Target, a bacterial integron gene cassette protein: MRVILRNPHADDGRDFQYSLTVGREYEVLGLCIDSFRLLNDKDEPILYDTCCFEVSDAAEPEFWVSHDSEEGERYAHPAEWSRPGYFEDWHDGVPAVVACFWRDLERLYPWTAAERRTRRCT

Starting nanobody, numbered sequentially along its chain: QVQLVQSGGGLVQAGGSLRLSCAASVRNFRIYVMGWYRQAPGKQRELVADIDHQGNTDYADSGKGRFTISRDNAKNTVYLQMNRLKPEDTAVYYCHARHVSSAKIVAWGQGTQVTVSS

This is the structural model for those sequences.
């Protein structure tokens, strides 16, 4: 699944231009309610409001584990990332979690991994 | 369930300084990114500064080099030191909190008026 940032301004006045680039395509790493988890321009796995994006490729990875709440709110991520507190541990720099995340990204999202290697070389 | 209470602000002459404070009522302050927005009359809210749980900072160009964001995790408090204030810095300043893994703001402070006279 891929999305393009069209409007970097959320309704509450946030501006995403410091962590994302307008017109740039991002691979969706997972879904959480009304948000996309993206690898931002600082190489951080962050949730962003879906309203700011245009969906350029709606095809969802078969390796996502999906769950719908009774209210119809959807959650879909790789099984490896689905435990509570996984991304909090990532942001805390827990070594095993950080290492696992990058290994899983390379395996599950090869387009993003290749794009970020190219970015670092230019 | 995040509650943010602001203090500081007021009237200051151009070239002066102010320090804003924002105290958070939370169990685990360390998992939040704290920051400041401002809103001038007739304008949209704009980012001023963010500080993450590890102390890494981001500043908007309008205050870069003049404003310093800091946090005290023992007091669950974030600060904005504003130096060399200009009349265009006149606005209501809002602190905010978001989870470290999300760009979604989950709480706003009540707002603090800053007025810079020429």
């Amino acid at each position: 699944m891929r999305v393009i940032l069209r409007n970097p301004h959320a309704d509450d006045g946030r501006d995403f231009q410091y962590s994302l680039t307008v017109g740039r395509e991002y691979e969706v790493l997972g879904l959480c309610i009304d948000s996309f988890r993206l690898l931002n321009d600082k190489d951080e796995p962050i949730l962003y409001d879906t309203c700011c994006f245009e969906v350029s490729d709606a095809a969802e990875p078969e390796f996502w584990v999906s769950h719908d709440s009774e209210e119809g709110e959807r959650y879909a991520h790789p099984a490896e990332w689905s435990r509570p507190g996984y991304f909090e541990d990532w942001h805390d720099g827990v070594p095993a979690v950080v290492a696992c995340f990058w290994r899983d990204l390379e395996r599950l999202y090869p387009w993003t991994a290749a794009e970020r290697r190219t970015r670092r070389c230019t | 369930q995040v509650q943010l209470v602001q203090s500081g602000g007021g009237l200051v002459q151009a070239g002066g300084s102010l320090r804003l404070s924002c105290a958070a009522s939370v169990r685990n302050f360390r998992i939040y990114v704290m920051g400041w927005y401002r809103q001038a009359p007739g304008k949209q809210r704009e980012l001023v500064a963010d500080i993450d749980h590890q102390g890494n900072t981001d500043y908007a160009d309008s205050g870069k080099g003049r404003f310093t964001i800091s946090r005290d995790n023992a007091k669950n408090t974030v600060y904005l030191q504003m130096n060399r204030l200009k009349p265009e810095d006149t606005a209501v300043y809002y602190c905010h909190a978001r989870h470290v893994s999300s760009a979604k703001i989950v709480a706003w402070g009540q707002g603090t008026q800053v007025t810079v006279s020429s």

All structures and binding outcomes described here were computed, and none comes from an assay.

## Round 1: R30N/V100S

The R30N/V100S variant was predicted to bind about as strongly as the starting design, which remained the lead. Position 30 in CDR1 made no lasting contact with either side chain, and Ser100 in CDR3 lay against the target's His91 as valine had. The binder's His99 lost its hydrogen bond to target Glu88, while framework residues Gln44 and Trp108 reached target His9 and Arg14, perhaps in compensation.

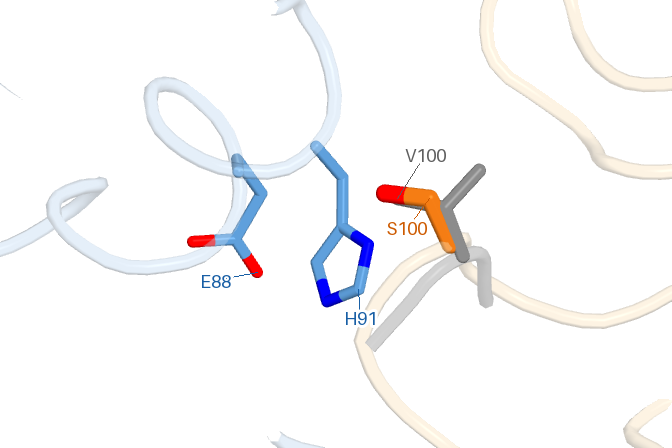
V100S beside target Glu88 and His91, with the old side chain gray, the new one orange and target residues blue. Dashes in these pictures mark polar contacts in a single prediction; the text follows the consensus of the predictions, so the two can differ.

## Round 2: S101T

Engineered into CDR3, S101T tightened predicted binding and was carried forward. Ser101 had paired its backbone with that of Leu47, on a target strand. Threonine kept this hydrogen bond and also settled against target Phe87, Glu88 and His91. Its extra methyl group probably filled space that serine left open, outweighing the loss of links from binder Ala103 to target Arg14 and from binder Trp108 to target Asp12.

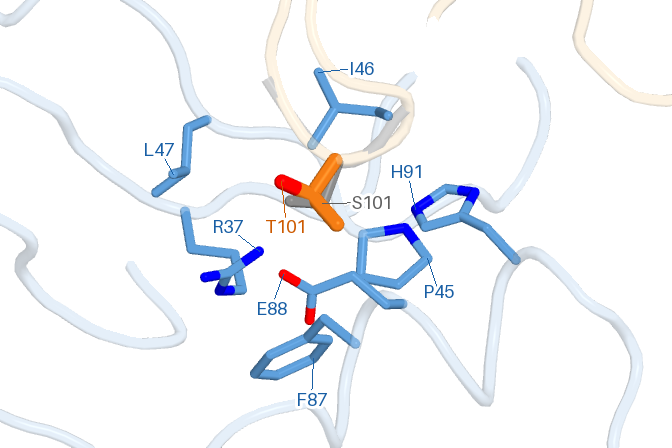
S101T among target Arg37, Leu47, Phe87, Glu88 and His91.

## Round 3: R30D/S102Y/A103S/I105P

With R30D/S102Y/A103S/I105P, the modelled binder held the target far less firmly, and no reliable bound arrangement emerged. In the current lead, Ser102 rested on target Leu47, Ala103 paired with that residue's backbone and touched Phe16 and Tyr48, and Ile105 lay against target Arg14. A bulky tyrosine or a rigid proline could have distorted this stretch of CDR3, but no single change could be blamed.

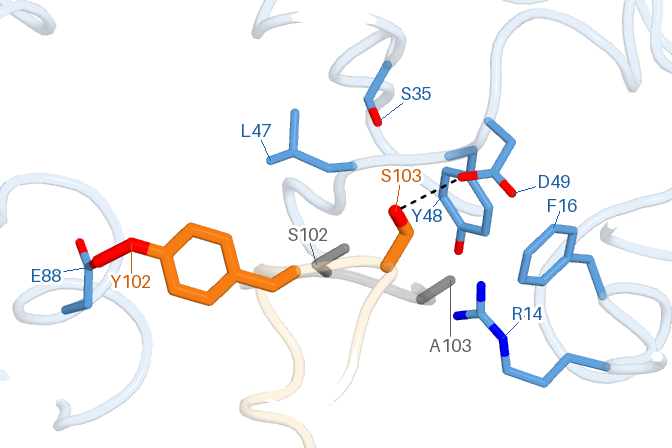
A103S and S102Y near target Phe16, Leu47 and Tyr48.

## Round 4: H99A/T101R/S102P/A103G

For H99A/T101R/S102P/A103G, binding was expected to fall sharply, and the variant could not be placed with confidence. The changes removed the imidazole that touched target Glu88 and rebuilt the segment running along target Leu47. Proline restricts a backbone and glycine loosens it, so either might have disturbed the pairing.

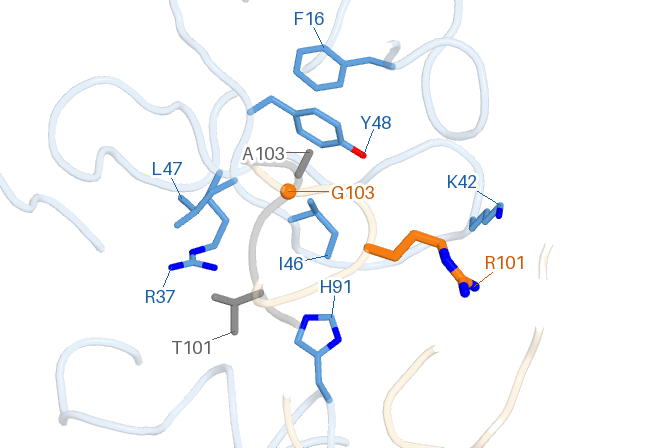
T101R and A103G, laid onto the earlier design's pose, near target Phe16, Arg37, Leu47 and Tyr48.

## Round 5: T101S/I105E

The T101S/I105E variant was predicted to bind much more weakly than the current lead, with no dependable binding mode. Serine gave up the methyl group gained in round 2. Glutamate might have seemed a natural partner for target Arg14, but it replaced an isoleucine resting against that residue, and any charge attraction evidently failed to rescue the pair.

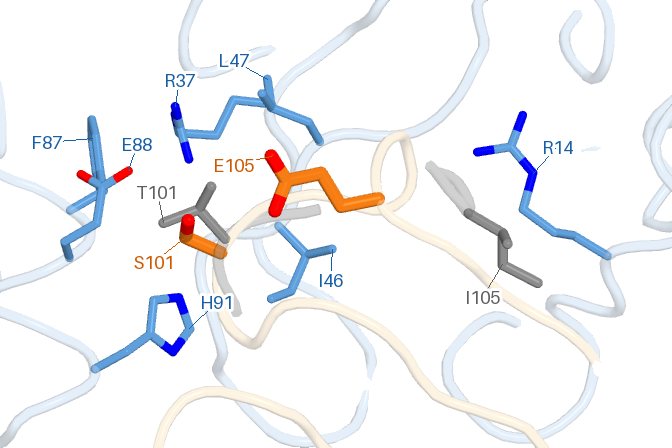
T101S and I105E with target Arg14, Leu47, Phe87, Glu88 and His91.

## Round 6: D52N/K104R

Introducing D52N/K104R tightened modelled binding, and this variant became the current lead. Lys104 in CDR3 had by now only grazed the target, whereas arginine formed salt bridges with target Asp34 and Asp49. Its broad guanidinium group is well suited to spanning neighbouring carboxylates. Position 52 in CDR2 stayed out of contact, so arginine was the likelier cause, although the changes were not tested separately.

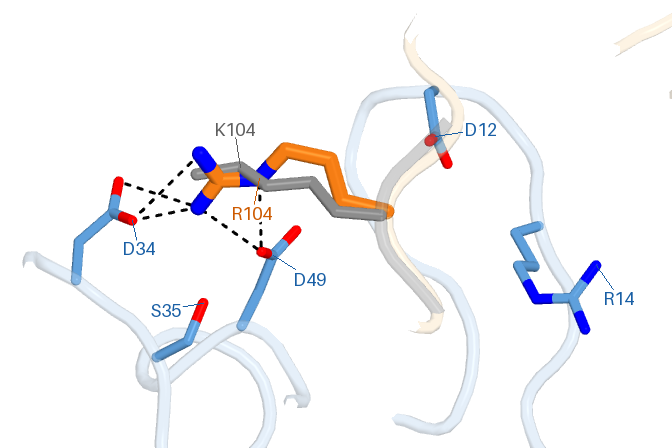
K104R beside target Arg14, Asp34, Ser35 and Asp49.

## Round 7: D58Y/T101L/S102G/R104N

With D58Y/T101L/S102G/R104N, the binder's predicted hold was far weaker and its position on the target uncertain. Neutral side chains replaced both Asp58 in CDR2, which had paired with target Lys42, and Arg104, which had bridged target Asp34 and Asp49. Losing these salt bridges was a plausible cause, though the effects of leucine and glycine in CDR3 could not be separated from it.

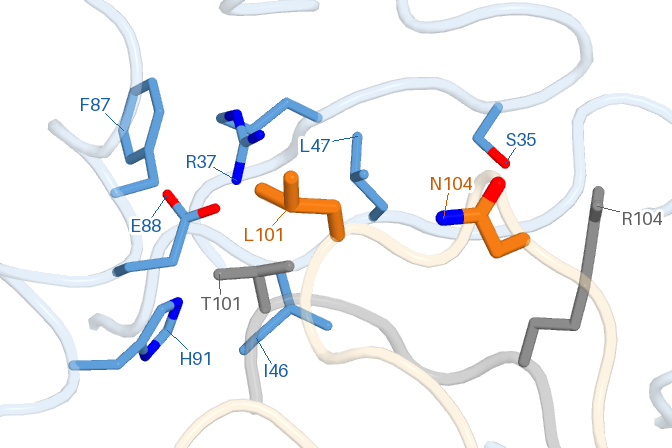
T101L and R104N near target Ser35, Leu47, Phe87, Glu88 and His91.

## Round 8: Q54N

After Q54N, binding was expected to stay about level, and the lead was unchanged. Gln54 in CDR2 had hydrogen-bonded to the backbone of target Asp92, while the shorter asparagine only brushed His91. Elsewhere, binder Asp58 came against target Tyr18. The lost hydrogen bond apparently mattered little or was offset.

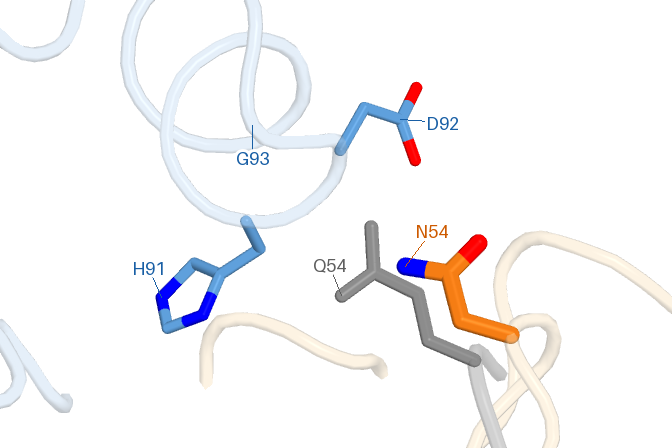
Q54N beside target His91, Asp92 and Gly93.

## Round 9: T101S/R104F

The T101S/R104F variant was computed to bind far more weakly than the current lead. Ser101 kept the backbone pairing with target Leu47 but lost contact with Phe87, Glu88 and His91. Phe104 merely skimmed target Arg14, Leu47 and Asp49, and an uncharged ring could not replace arginine's salt bridges. Both losses probably contributed.

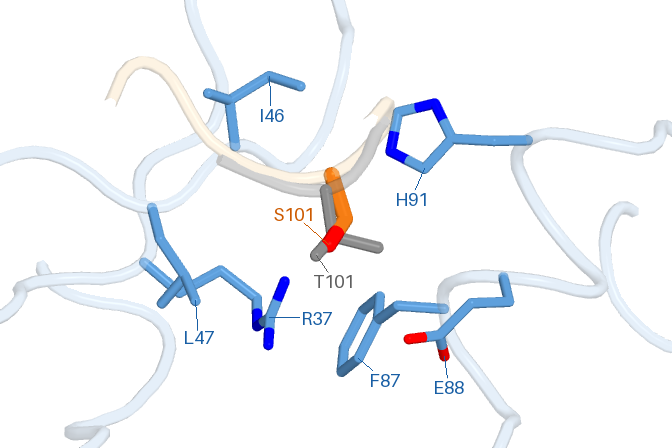
T101S among target Leu47, Phe87, Glu88 and His91.

## Round 10: H99S/R104K

Built into the current lead, H99S/R104K loosened predicted binding. Ser99 no longer reached target Glu88, and Lys104 kept the salt bridge to target Asp34 but not that to Asp49. A new contact between binder Trp108 and target Arg14 did not make up the difference. This fitted the idea that arginine's shape mattered as well as its charge, though the loss of histidine may have shared the cost.

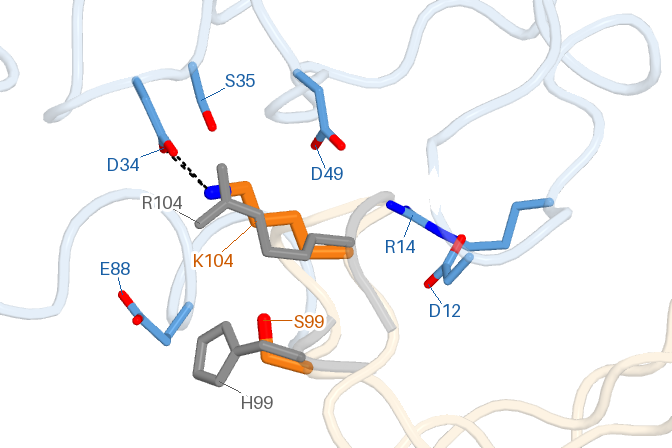
R104K and H99S with target Asp34, Asp49 and Glu88.

## Round 11: R98H/V100T/T101S/I105P

With R98H/V100T/T101S/I105P, the modelled hold on the target was much weaker, and no trustworthy complex was obtained. Arg98 had made no lasting contact, and threonine resembles in shape the Val100 that touched target His91. Serine again shrank position 101, while proline replaced the isoleucine beside target Arg14 and removed a backbone NH. Their individual effects remained unresolved.

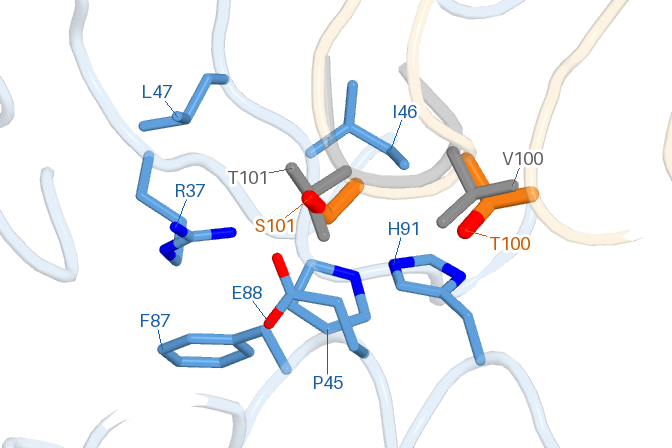
T101S and V100T near target Leu47, Phe87, Glu88 and His91.

## Round 12: F29Y/Q54N

For F29Y/Q54N, binding was expected to remain about the same, and the current lead was kept. Neither aromatic residue at position 29 in CDR1 engaged the target. Asn54 again gave up the bond to the backbone of target Asp92, and framework Tyr37 lost one to the backbone of target Asp15. Neither bond appeared essential.

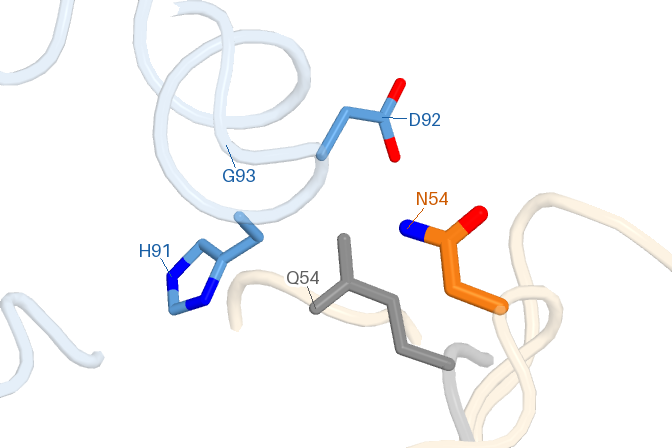
Q54N next to target His91, Asp92 and Gly93.

## Round 13: T101S/A103S

The T101S/A103S variant was predicted to bind much more weakly than the current lead. Ser103 kept alanine's contacts and added hydrogen bonds to target Arg14 and the Leu47 backbone, while binder His99 bonded to target Glu88. Ser101, however, lost touch with target Phe87, Glu88 and His91. That loss probably contributed, as round 2 suggested, and the new hydrogen bonds may have done little more than replace bonds to water.

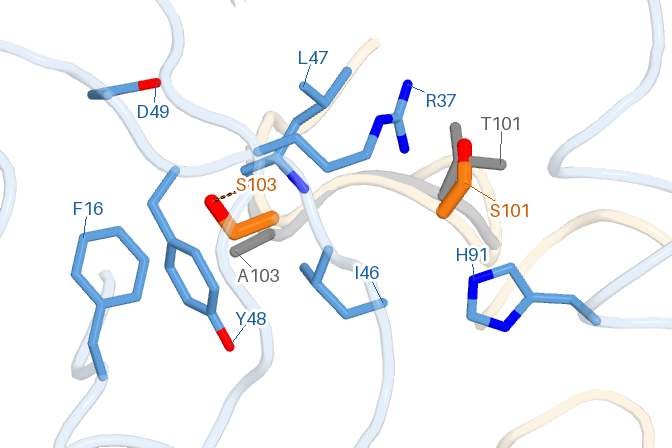
A103S and T101S near target Phe16, Leu47, Tyr48 and His91.

## Round 14: T101D

Placed in the current lead, T101D loosened computed binding. Aspartate preserved the pairing with target Leu47 and the contact with Phe87, and gained a salt bridge to target Arg37. It also lost contact with His91 and brought a negative charge close to target Glu88. Repulsion and poorer packing seemed to outweigh the new ion pair.

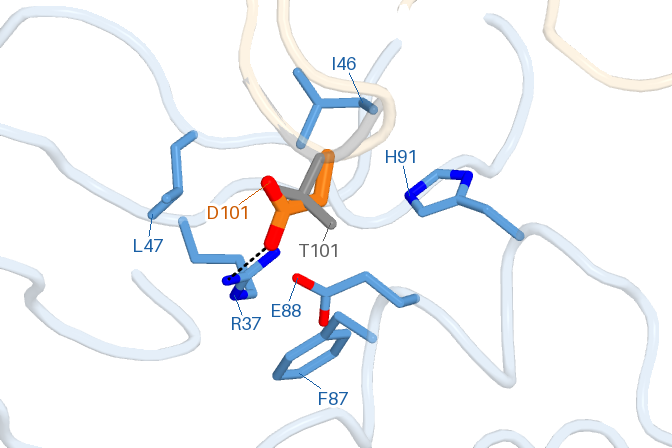
T101D among target Arg37, Leu47, Phe87, Glu88 and His91.

## Round 15: Q54R/I105Q

With Q54R/I105Q, the binder was predicted to hold the target far less firmly, and its docking became unreliable. Gln54's bond to target Asp92 had been dispensable, though a long, charged arginine could have brought problems of its own. Glutamine put a polar group where Ile105 had lain against target Arg14. Every replacement of that isoleucine had accompanied a large predicted loss, but always alongside other changes.

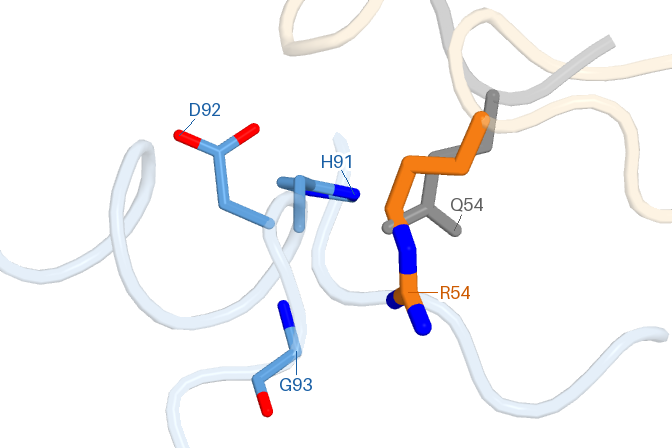
Q54R beside target His91, Asp92 and Gly93.

## Round 16: R98M

After R98M, binding was expected to drop steeply. Arg98, at the base of CDR3, had no lasting contact with the target, and methionine actually gained one with target Arg14. The contacts therefore did not explain the result. Arginine may have supported the loop's shape or supplied a useful positive charge.

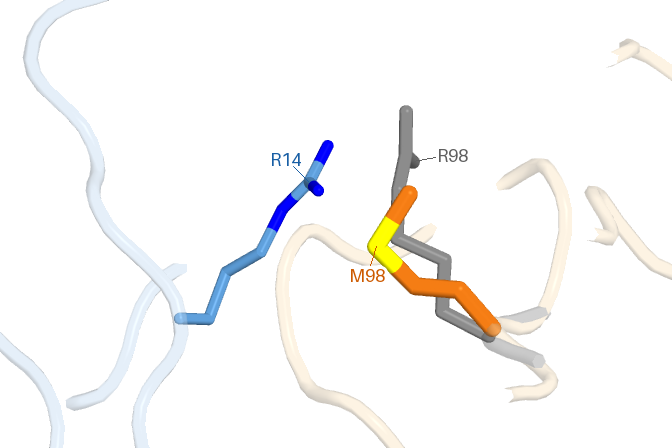
R98M near target Arg14.

## Round 17: D50E

The D50E variant was predicted to bind about as strongly as the current lead and was not carried forward. Neither acid at this CDR2 position made a persistent contact with the target. Lengthening the side chain while keeping its charge apparently disturbed little.

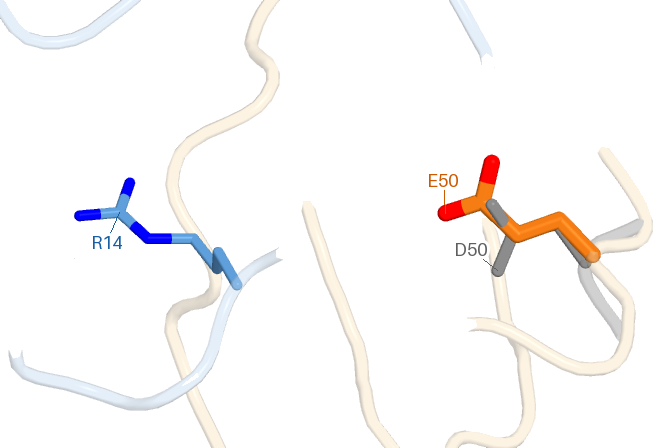
D50E near target Arg14.

## Round 18: H53N/V100T/T101Y/A103D

Engineered into the current lead, H53N/V100T/T101Y/A103D tightened predicted binding, and all four changes were kept. Asp103 retained the pairing with target Leu47 and the contact with Tyr48, lost Phe16, and added a salt bridge to Arg14 and a hydrogen bond to His9. Tyr101 also stayed paired with target Leu47, and lay against it and Glu88, giving up Phe87 and His91. Thr100 kept valine's contact with target His91 and added a hydrogen bond to it through its own backbone. Asn53 let go of target His91 but still bonded to Asp92.

Elsewhere, binder Arg30 formed a salt bridge with target Asp92, framework Arg45 paired with the backbone of target Gly13 and Asp15, and binder Gln54 shifted its bond from the backbone of Asp92 to that of His91. The charge match at position 103 offered an appealing explanation, but the gain could be credited only to the whole set.

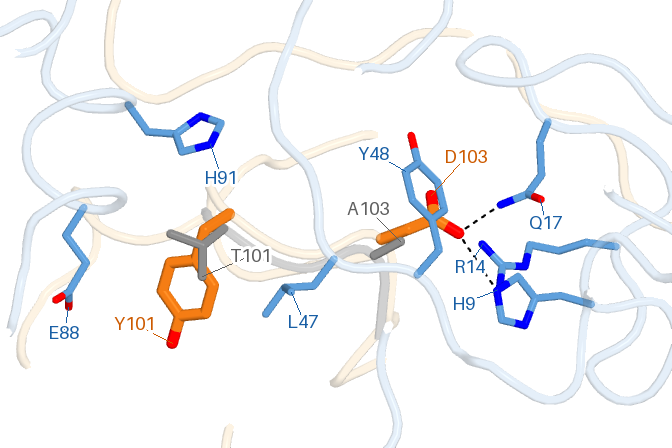
T101Y and A103D with target His9, Arg14, Leu47, Tyr48, Glu88 and His91.

## What the predictions favored

The best design overall came from round 18: QVQLVQSGGGLVQAGGSLRLSCAASVRNFRIYVMGWYRQAPGKQRELVADINNQGNTDYADSGKGRFTISRDNAKNTVYLQMNRLKPEDTAVYYCHARHTYSDRIVAWGQGTQVTVSS

It differed from the start by D52N/H53N/V100T/S101Y/A103D/K104R and was predicted to bind far more strongly, although its modelled interface was only moderately certain.

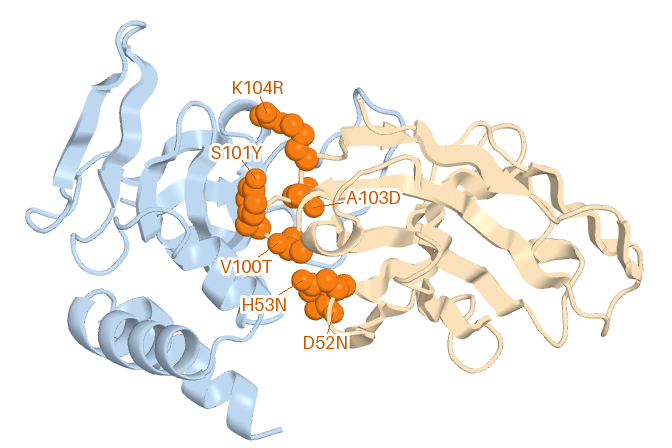
The final complex, with the target pale blue, the binder pale orange and the side chains that differ from the start as orange spheres.

The predictions favored a CDR3 that ran along the target's Leu47 strand, with backbone hydrogen bonds from positions 101 and 103. Position 101 did best with an uncharged side chain that reached the helix bearing target Glu88: threonine, or tyrosine in the final combination. Arginine suited position 104, opposite target Asp34 and Asp49. In the final design, target Arg14 was met by the negative charge of binder Asp103 and by packing from Ile105 and framework Tyr37, Arg45 and Trp108. Around this core, binder Thr100 rested on target His91, Arg30 and Asn53 engaged target Asp92, and Asp58 paired with target Lys42.

The models disfavored serine or aspartate at position 101 and methionine in place of Arg98, even though that arginine lay out of direct contact. Less certainly, because these changes never came alone, they argued against replacing Arg104 or Ile105 and against proline or glycine in this part of CDR3. Conservative changes at positions 29, 50 and 54 made little predicted difference.